Mutating an antibody Fv against a Hydra ribonuclease P subunit

The starting design is an antibody Fv whose loops sit against a helix and neighbouring loops of ribonuclease P protein subunit p14-like, from Hydra vulgaris. All structures and outcomes here are computed predictions, and none comes from an experiment.

Target sequence, possibly a single domain: MGKKKNVDNSITLLVHLELEDATQLTQFEYECAILSALESLHGQIGSAINFDIESYDQSFAKLTLNKSDMIKFWSALSLYGYYEGKRCAFRVAYDCQKINH

Starting design: VH: EVQLQESGPSLVKPSQTLSLTCSVTGDSITSGYWSWIRKFPGNKLEYMGYILSTGLTIYHPSLKSRISITRDTSKNQYYLQLNSVTTEDTATYYCASPLEGVWGAGTTVTVSS VL: DIVLTQSPATLSVTPGDSVSLSCRASQSRGNELHWYQQKSHESPRLLIKYASTRVSGIPSRFSGSGSGTDFTLSINSVETEDFGMYFCQQPSARLHTFGGGTKLEIK

The predicted pose of the binder on its target:
């Protein structure tokens, strides 16, 4: 696959998860919360969305996914209000890194 | 003390469904996550899948079309169902909560005519 | 999938030797890498969690180090009871995976 595509198909998001009791999750538990949010709104189509955690540090993650999945991903996280019986809030923002195009 | 025990058949014929039960004592399966893992001849381990407290199941991609993990919280049990088995499914099957360091003793299942 | 590559596949040693077992991940996992021991006819036993945290009851001769993609299990002065299989494992929510294992055997 030479230089056939000149457009980056991935996007990087900054994603913070807050729980009502301020519990800090392991990266595994954090990933499970994201998968649960995706399935909650979109079913198996949502939970099949691929994303990679680039970095994780208590409450904050930098992650990448396909641009085509961004609206489903962001909407599912934004609408997800409870995880394992606790109120939660995902706060999503763009990474302010320079965009090459 | 948490204990896990597998139960089910030791011999299953090809093309049939393998069904195993994990009985959990000493804690409730209504929280955390609960796993099925198998060990093949030749000492290779495969994480087959798990069920979260929310009911979400995550499966190994190669098994996704034929695996099911379910639970019955009133019995404090969770289950493995593996459809359309072949001789390549011969293994020792474990139920586990691996991050807590809790594994069942394992049950060896042979798939053979 | 996150692939864990363990090396060497077999490590032959004499009791009293100190050894290091390697595990390399195809993608960064931070500190989320765990080590198991499995002896013949036994269930796996968790030794080290989160790369370097020794589980209660595990002898101090076992230690873990590394982060990101490169991880090491060290056994200082191998004892006869230590021979067996050693597996690394990563707990990505998408798919937990094990390494192929390292067999520690008597020379």
């Amino acid at each position: 696959m030479g230089k056939k595509k000149n457009v980056d198909n991935s996007i990087t998001l900054l994603v913070h998860l807050e729980l009502e009791d301020a519990t800090q999750l392991t990266q595994f538990e954090y990933e499970c919360a994201i998968l649960s949010a995706l399935e909650s709104l979109h079913g198996q189509i949502g939970s099949a969305i691929n994303f990679d955690i680039e970095s994780y540090d208590q409450s904050f993650a930098k992650l990448t996914l396909n641009k085509s999945d961004m609206i489903k991903f962001w909407s599912a996280l934004s609408l997800y209000g409870y995880y394992e019986g606790k109120r939660c809030a995902f706060r999503v923002a763009y990474d302010c890194q320079k965009i090459n195009h | 003390e948490v204990q896990l025990q597998e139960s089910g058949p030791s011999l299953v014929k090809p093309s049939q469904t393998l069904s195993l039960t994990c009985s959990v004592t000493g804690d409730s399966i209504t929280s955390g996550y609960w796993s099925w893992i198998r060990k093949f001849p030749g000492n290779k381990l495969e994480y087959m899948g798990y069920i979260l407290s929310t009911g979400l199941t995550i499966y190994h991609p190669s098994l996704k079309s034929r695996i099911s993990i379910t639970r019955d919280t009133s019995k404090n049990q969770y289950y493995l169902q593996l459809n359309s088995v072949t001789t390549e499914d011969t293994a020792t099957y474990y139920c586990a909560s691996p991050l807590e360091g809790v594994w069942g003793a394992g049950t060896t299942v042979t798939v053979s005519s | 999938d996150i692939v864990l590559t363990q090396s060497p596949a077999t490590l032959s040693v004499t009791p009293g030797d100190s050894v290091s077992l390697s595990c390399r991940a195809s993608q960064s996992r931070g500190n989320e890498l765990h080590w198991y021991q499995q002896k013949s006819h036994e269930s796996p036993r968790l030794l080290i969690k989160y790369a370097s945290t020794r589980v209660s009851g595990i002898p101090s001769r076992f230690s873990g180090s590394g982060s990101g993609t490169d991880f090491t299990l060290s056994i200082n002065s191998v004892e006869t009871e230590d021979f067996g299989m050693y597996f690394c494992q990563q707990p990505s929510a998408r798919l937990h995976t094990f390494g192929g294992g390292t067999k520690l055997e008597i020379k």

Numbering is sequential along each chain, and binder residues are always marked heavy or light. Heavy Tyr33, heavy Tyr50, light Ala93 and light His96 gather around target Phe28. Heavy Leu52 and Leu56 lie further along the helix, and light Arg29 forms a salt bridge with target Glu31. Each variant is made from, and compared with, the best design so far, called the incumbent.

Light Arg94 hydrogen-bonds to the backbone of target Ser47 and Ile49. What happens on mutating light arginine 94 to lysine?

Result: Computed binding goes up, and the variant becomes the incumbent. The lysine keeps the positive charge but only grazes target Leu35 and Phe51, so the contacts do not explain the gain.

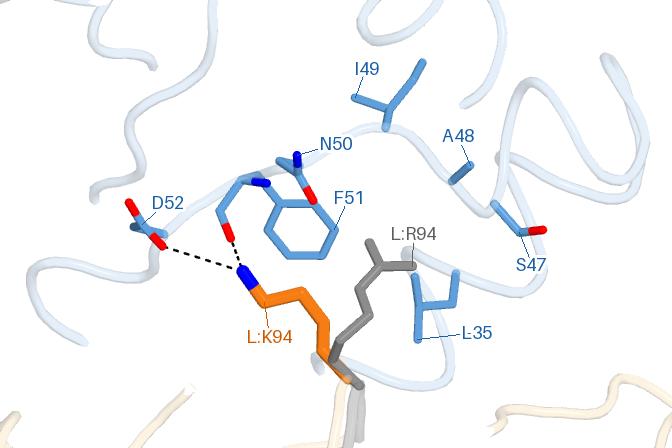
Light arginine 94 to lysine near target Leu35, Ser47, Ile49 and Phe51, with the old side chain gray, the new one orange and the target blue. In every panel, a dashed line is a polar contact in that particular model; the description keeps to bonds found in a majority of the models.

Heavy Leu56 rests on target Leu35 and Glu39, light Glu32 hydrogen-bonds to the backbone of target Gln27 and Phe28, and light Tyr50 covers target Thr26. What follows from heavy leucine 56 to asparagine, light glutamate 32 to tyrosine and light tyrosine 50 to serine?

Result: Computed binding goes down sharply, and the incumbent stays. The variant cannot be placed reliably on the target. Disturbing several contact sites at once may be responsible.

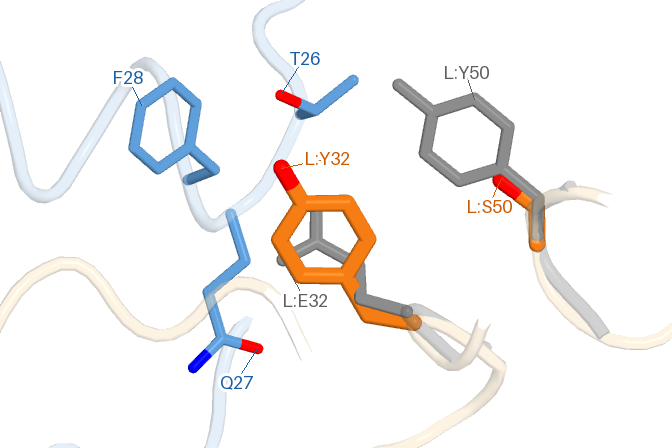
Light glutamate 32 to tyrosine and light tyrosine 50 to serine, overlaid on the earlier pose beside target Thr26, Gln27 and Phe28.

Heavy Leu52 lies against target Cys32, while heavy Pro98 has no lasting target contact. How does a variant with heavy leucine 52 to isoleucine and heavy proline 98 to isoleucine fare?

Result: Both mutations are kept, as computed binding goes up. Heavy Ile52 still meets target Cys32, heavy Ile98 reaches target Phe28, and heavy Tyr33 gains contacts with target Glu29, Cys32 and Tyr83. The added packing seems to outweigh the lost salt bridge of light Arg29 and hydrogen bonds of light Glu32.

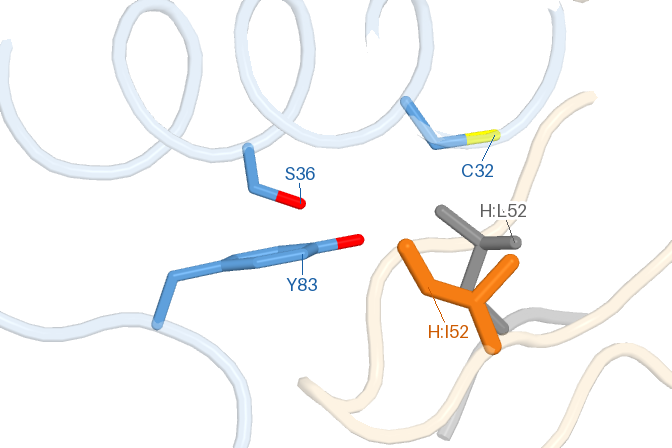
Heavy leucine 52 to isoleucine, with target Cys32, Ser36 and Tyr83.

Heavy Ile98 and Leu99 both press on target Phe28, and the leucine also meets target Glu29. What comes of heavy isoleucine 98 to leucine with heavy leucine 99 to glutamate?

Result: Computed binding goes down a long way, and neither is kept. Heavy Leu98 makes no stable contact, heavy Glu99 sits near target Glu29, and heavy Tyr33 loses its recent gains. Charge repulsion and lost packing probably both contribute.

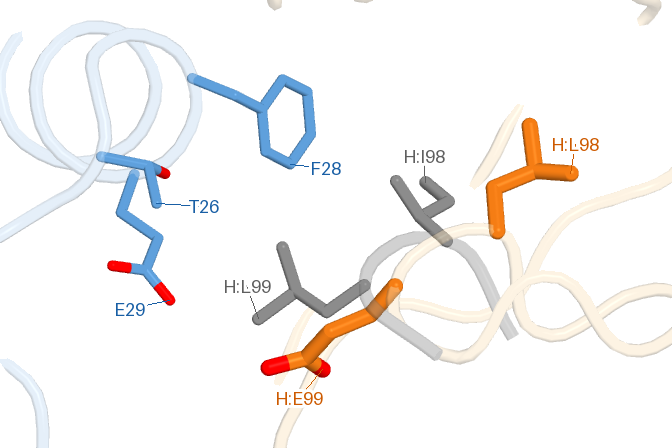
Heavy isoleucine 98 to leucine and heavy leucine 99 to glutamate, with target Thr26, Phe28 and Glu29.

Heavy Thr30 has no consistent target contact, light Pro91 grazes target Phe28, and light Ser92 brushes target Glu31. What about heavy threonine 30 to serine, light proline 91 to leucine and light serine 92 to aspartate?

Result: Computed binding goes up, and all three carry forward. Heavy Ser30 remains uninvolved, light Leu91 skims target Phe28 and Glu31, and light Glu32 regains its hydrogen bond to the backbone of target Gln27. Light Asp92 puts a like charge beside target Glu31, so the contacts explain the gain only in part.

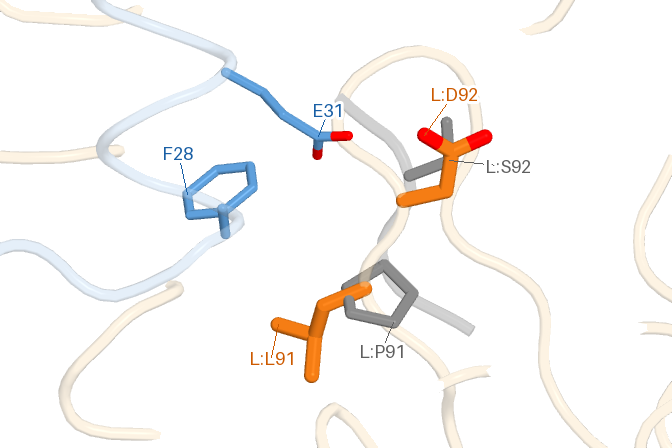
Light proline 91 to leucine and light serine 92 to aspartate, with target Phe28 and Glu31.

Heavy Ser31 just reaches target Glu84, and light Tyr50 leans on target Thr26. What is the effect of heavy serine 31 to glutamate with light tyrosine 50 to histidine?

Result: Computed binding holds about level, and the incumbent stays. Heavy Glu31 has no settled contact and light His50 only brushes target Thr26. New packing by light Leu91 and hydrogen bonds from light Lys94 to the target backbone may compensate.

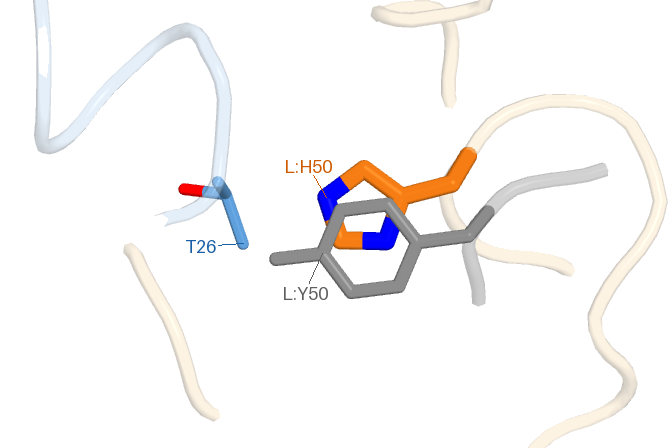
Light tyrosine 50 to histidine beside target Thr26.

In the incumbent, light Arg29 grazes target Gln27, light Leu91 skims target Phe28 and Glu31, and light Lys94 hydrogen-bonds to the backbone of target Ile49. Where do light arginine 29 to threonine, light leucine 91 to aspartate and light lysine 94 to isoleucine lead?

Result: Computed binding goes down steeply, and the variant is dropped. No dependable pose emerges. Removing two positive charges and adding a negative one plausibly suits the region around target Glu31 poorly.

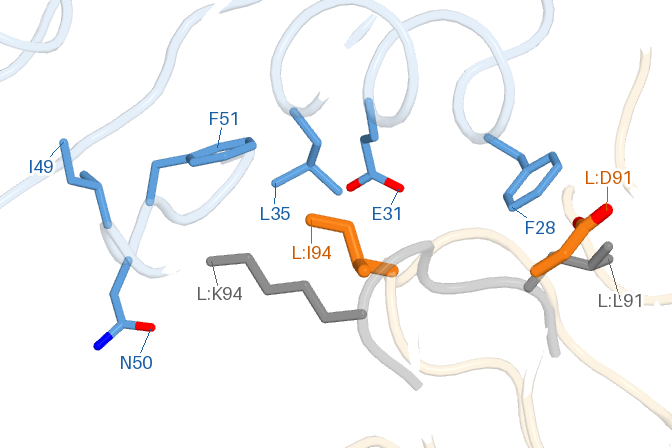
Light leucine 91 to aspartate and light lysine 94 to isoleucine, overlaid on the earlier pose near target Phe28, Glu31, Leu35 and Ile49.

Light His96 sits against target Phe28. What does light histidine 96 to leucine do?

Result: This mutation sends computed binding up and joins the incumbent. The leucine itself only brushes target Phe28, but light Leu91 now packs against that ring. A nonpolar, non-aromatic side chain here may let its neighbours fit better.

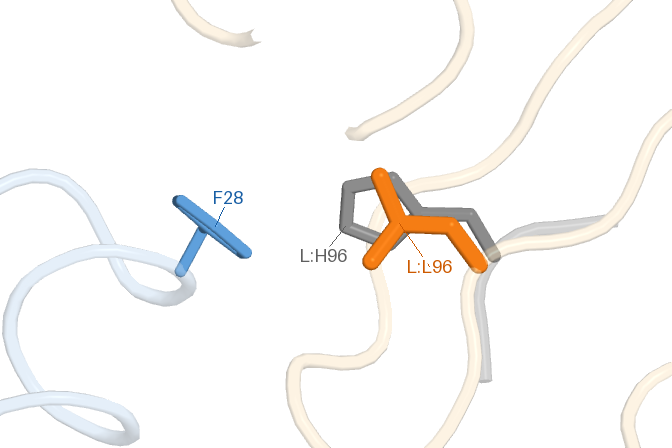
Light histidine 96 to leucine beside target Phe28.

Heavy Tyr50 lies across target Phe28 and Cys32. How does heavy tyrosine 50 to valine turn out?

Result: Computed binding goes down, so the tyrosine stays. Valine appears too short to reach the helix. Heavy Ile52 gains packing on target Cys32, but light Arg29 loses its salt bridge and light Glu32 its hydrogen bond to target Phe28, both of which the incumbent has recovered.

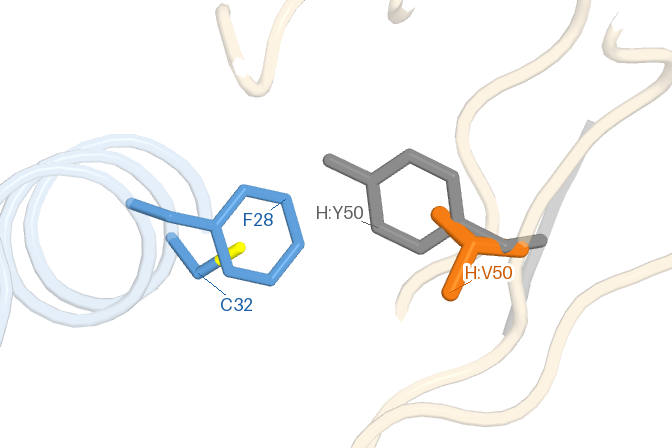
Heavy tyrosine 50 to valine, with target Phe28 and Cys32.

Heavy Leu56 covers target Leu35 and Glu39. What happens with heavy leucine 56 to glycine?

Result: The leucine is retained, because computed binding goes down. Glycine makes no lasting contact, and heavy Thr54 loses its hold on target Ser36 and Tyr83, despite some new light-chain packing elsewhere. The leucine may steady its loop as well as covering the helix.

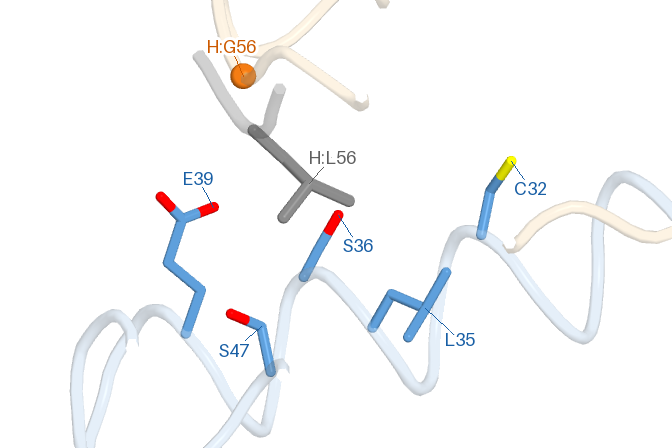
Heavy leucine 56 to glycine, with target Leu35, Ser36 and Glu39.

Heavy Ile58 makes glancing contact with target Leu35. What comes of heavy isoleucine 58 to valine?

Result: Computed binding is essentially unchanged, and the incumbent stands. Valine touches the same residue just as lightly, suggesting that the extra methyl group contributes little.

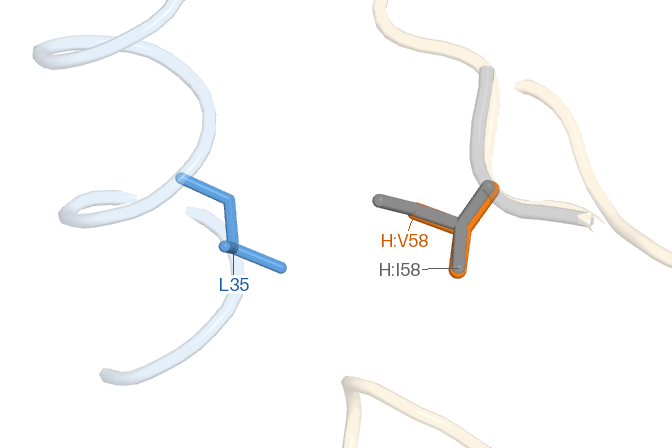
Heavy isoleucine 58 to valine beside target Leu35.

Heavy Leu99 rests on target Phe28 and Glu29, and light Asp92 lies near the like charge of target Glu31. How does heavy leucine 99 to asparagine with light aspartate 92 to glutamate fare?

Result: Computed binding hardly moves, and neither is adopted. Heavy Asn99 hydrogen-bonds to target Glu29, light Glu92 only grazes target Glu31, and light Lys94 changes backbone partners. The new bond and eased repulsion may offset the lost packing.

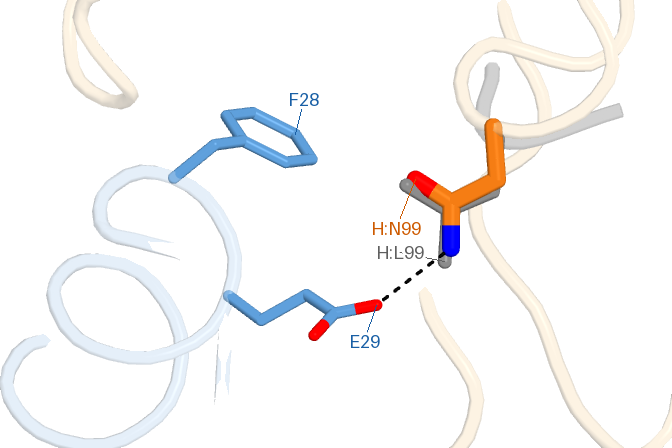
Heavy leucine 99 to asparagine, with target Phe28 and Glu29.

Light Leu96 lightly touches target Phe28. What follows from light leucine 96 to tryptophan?

Result: Computed binding goes down, and leucine stays. Tryptophan packs against target Phe28, but the light Arg29 salt bridge and a light Glu32 hydrogen bond disappear. Both histidine and tryptophan touch the ring more than leucine yet fare worse, so an aromatic group here may unsettle the surrounding fit.

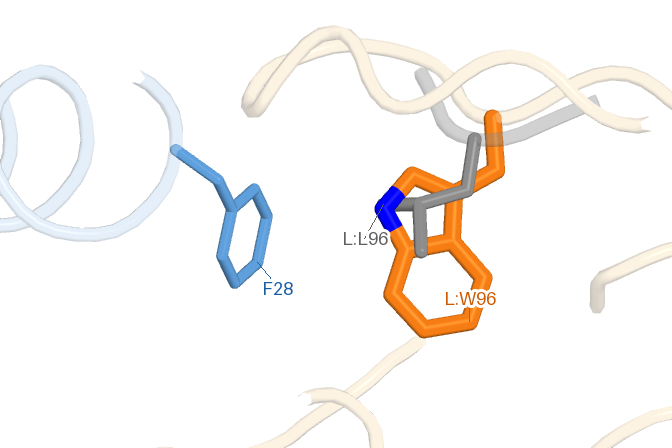
Light leucine 96 to tryptophan beside target Phe28.

Heavy Ile98 presses on target Phe28, and light Lys94 now hydrogen-bonds to the backbone of target Phe51. What about heavy isoleucine 98 to glutamate with light lysine 94 to tyrosine?

Result: The pair drives computed binding far down and is discarded. Light Tyr94 packs against target Leu35 and Phe51 and bonds to the target backbone, but heavy Glu98 finds no stable contact and heavy Leu99 loses its packing. A charge in the nonpolar cluster around target Phe28 is a plausible cause, though it is not tested alone.

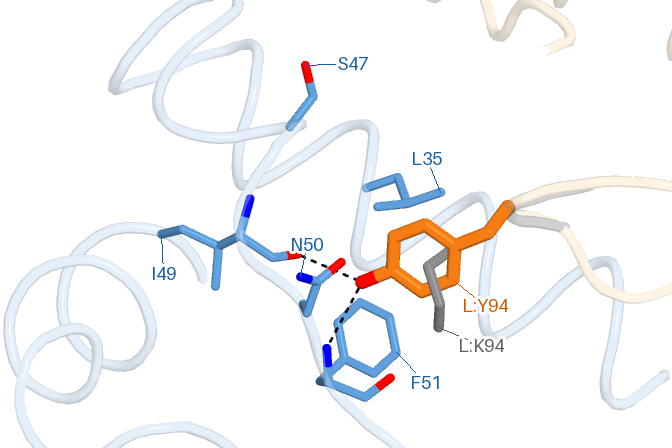
Light lysine 94 to tyrosine, with target Leu35, Ile49 and Phe51.

Heavy Tyr33 lies against target Phe28, Glu29 and Cys32 and hydrogen-bonds to target Tyr83 and Glu84. What does heavy tyrosine 33 to valine do?

Result: With valine, computed binding goes down, leaving the incumbent in place. Of those contacts only the one with target Phe28 survives, and the light Arg29 salt bridge also goes. Tyrosine's ring and hydroxyl seem needed to span the target's helix and adjacent loop.

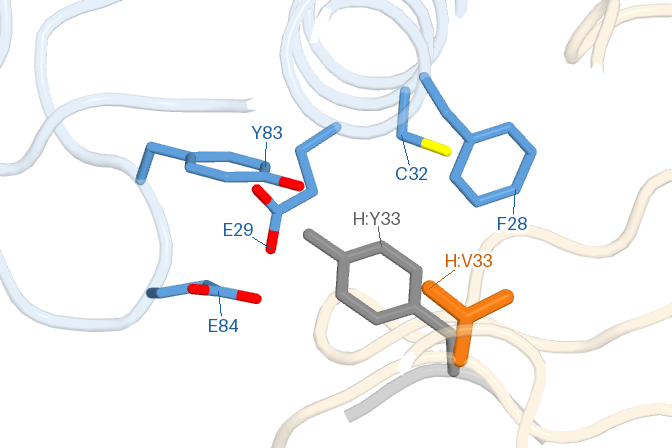
Heavy tyrosine 33 to valine, with target Phe28, Glu29, Cys32, Tyr83 and Glu84.

Heavy Tyr50 covers target Phe28 and Cys32, heavy Ile52 skims target Cys32, Ser36 and Tyr83, and light Arg29 pairs with target Glu31. Where do heavy tyrosine 50 to valine, heavy isoleucine 52 to threonine and light arginine 29 to leucine lead?

Result: Computed binding goes down greatly, and none is kept. The pose is too uncertain to give contacts. The valine alone costs less, so the other mutations, one of which removes a salt-bridge partner, probably add to the loss.

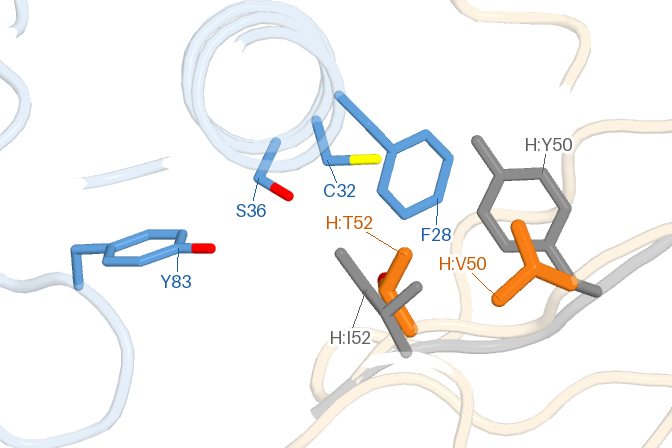
Heavy tyrosine 50 to valine and heavy isoleucine 52 to threonine, overlaid on the earlier pose near target Phe28, Cys32, Ser36 and Tyr83.

Heavy Leu56 meets target Leu35 and Glu39, light Tyr50 meets target Thr26, and light Lys94 bonds to the backbone of target Phe51. What happens with heavy leucine 56 to alanine, light tyrosine 50 to phenylalanine and light lysine 94 to leucine?

Result: The incumbent stays, as computed binding goes down. Light Phe50 still covers target Thr26, and light Leu94 trades the hydrogen bond for packing on target Leu35 and Phe51. Heavy Ala56 keeps only target Glu39, echoing the loss with glycine, though the blame may be shared.

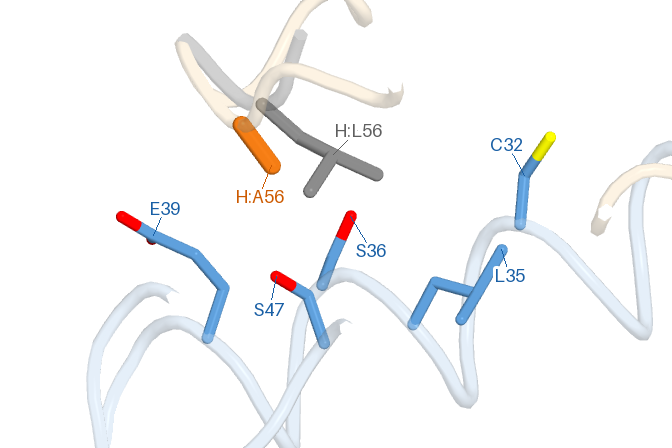
Heavy leucine 56 to alanine, with target Leu35, Ser36 and Glu39.

Light Glu32 leans on target Gln27 and hydrogen-bonds to the backbone of target Gln27 and Phe28. How does light glutamate 32 to isoleucine turn out?

Result: Computed binding stays about the same, and glutamate is retained. Isoleucine still leans on target Gln27, but the hydrogen bonds go, as does the packing of light Tyr50 on target Thr26. These contacts may add little net benefit.

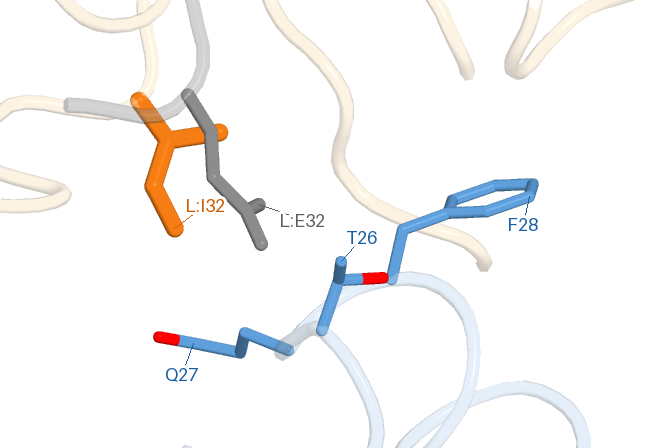
Light glutamate 32 to isoleucine, with target Thr26, Gln27 and Phe28.

The best design overall carries heavy Ser30, Ile52 and Ile98 with light Leu91, Asp92, Lys94 and Leu96. Its computed binding is far above that of the start, and its interface is predicted with confidence.

Final design: VH: EVQLQESGPSLVKPSQTLSLTCSVTGDSISSGYWSWIRKFPGNKLEYMGYIISTGLTIYHPSLKSRISITRDTSKNQYYLQLNSVTTEDTATYYCASILEGVWGAGTTVTVSS VL: DIVLTQSPATLSVTPGDSVSLSCRASQSRGNELHWYQQKSHESPRLLIKYASTRVSGIPSRFSGSGSGTDFTLSINSVETEDFGMYFCQQLDAKLLTFGGGTKLEIK

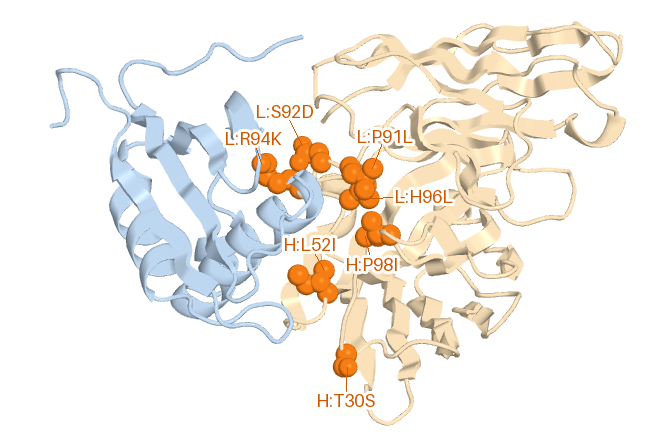
The whole final complex, with the target pale blue, the binder pale orange and side chains that differ from the start as orange spheres.

The predictions favor a binder that surrounds target Phe28 with aromatic and aliphatic side chains. Tyrosines at heavy 33 and 50 reach both that ring and target Cys32, and heavy Tyr33 also bonds to target Tyr83 and Glu84. Heavy Ile98 and Leu99 and light Leu91 and Ala93 complete the cluster, with leucine preferred at light 96. Further along, heavy Leu56 covers target Leu35 and Glu39, and heavy Thr54 bonds to target Ser36. Light Arg29 pairs with target Glu31, and lysine is favored over arginine at light 94, beside the target's loop backbone.

The predictions disfavor shrinking heavy 33, 50 or 56 and placing tryptophan at light 96. Acidic residues at heavy 98, heavy 99 or light 91 also look best avoided, although each appears only alongside other mutations. Valine at heavy 58 and isoleucine at light 32 are tolerated, with little change in computed binding.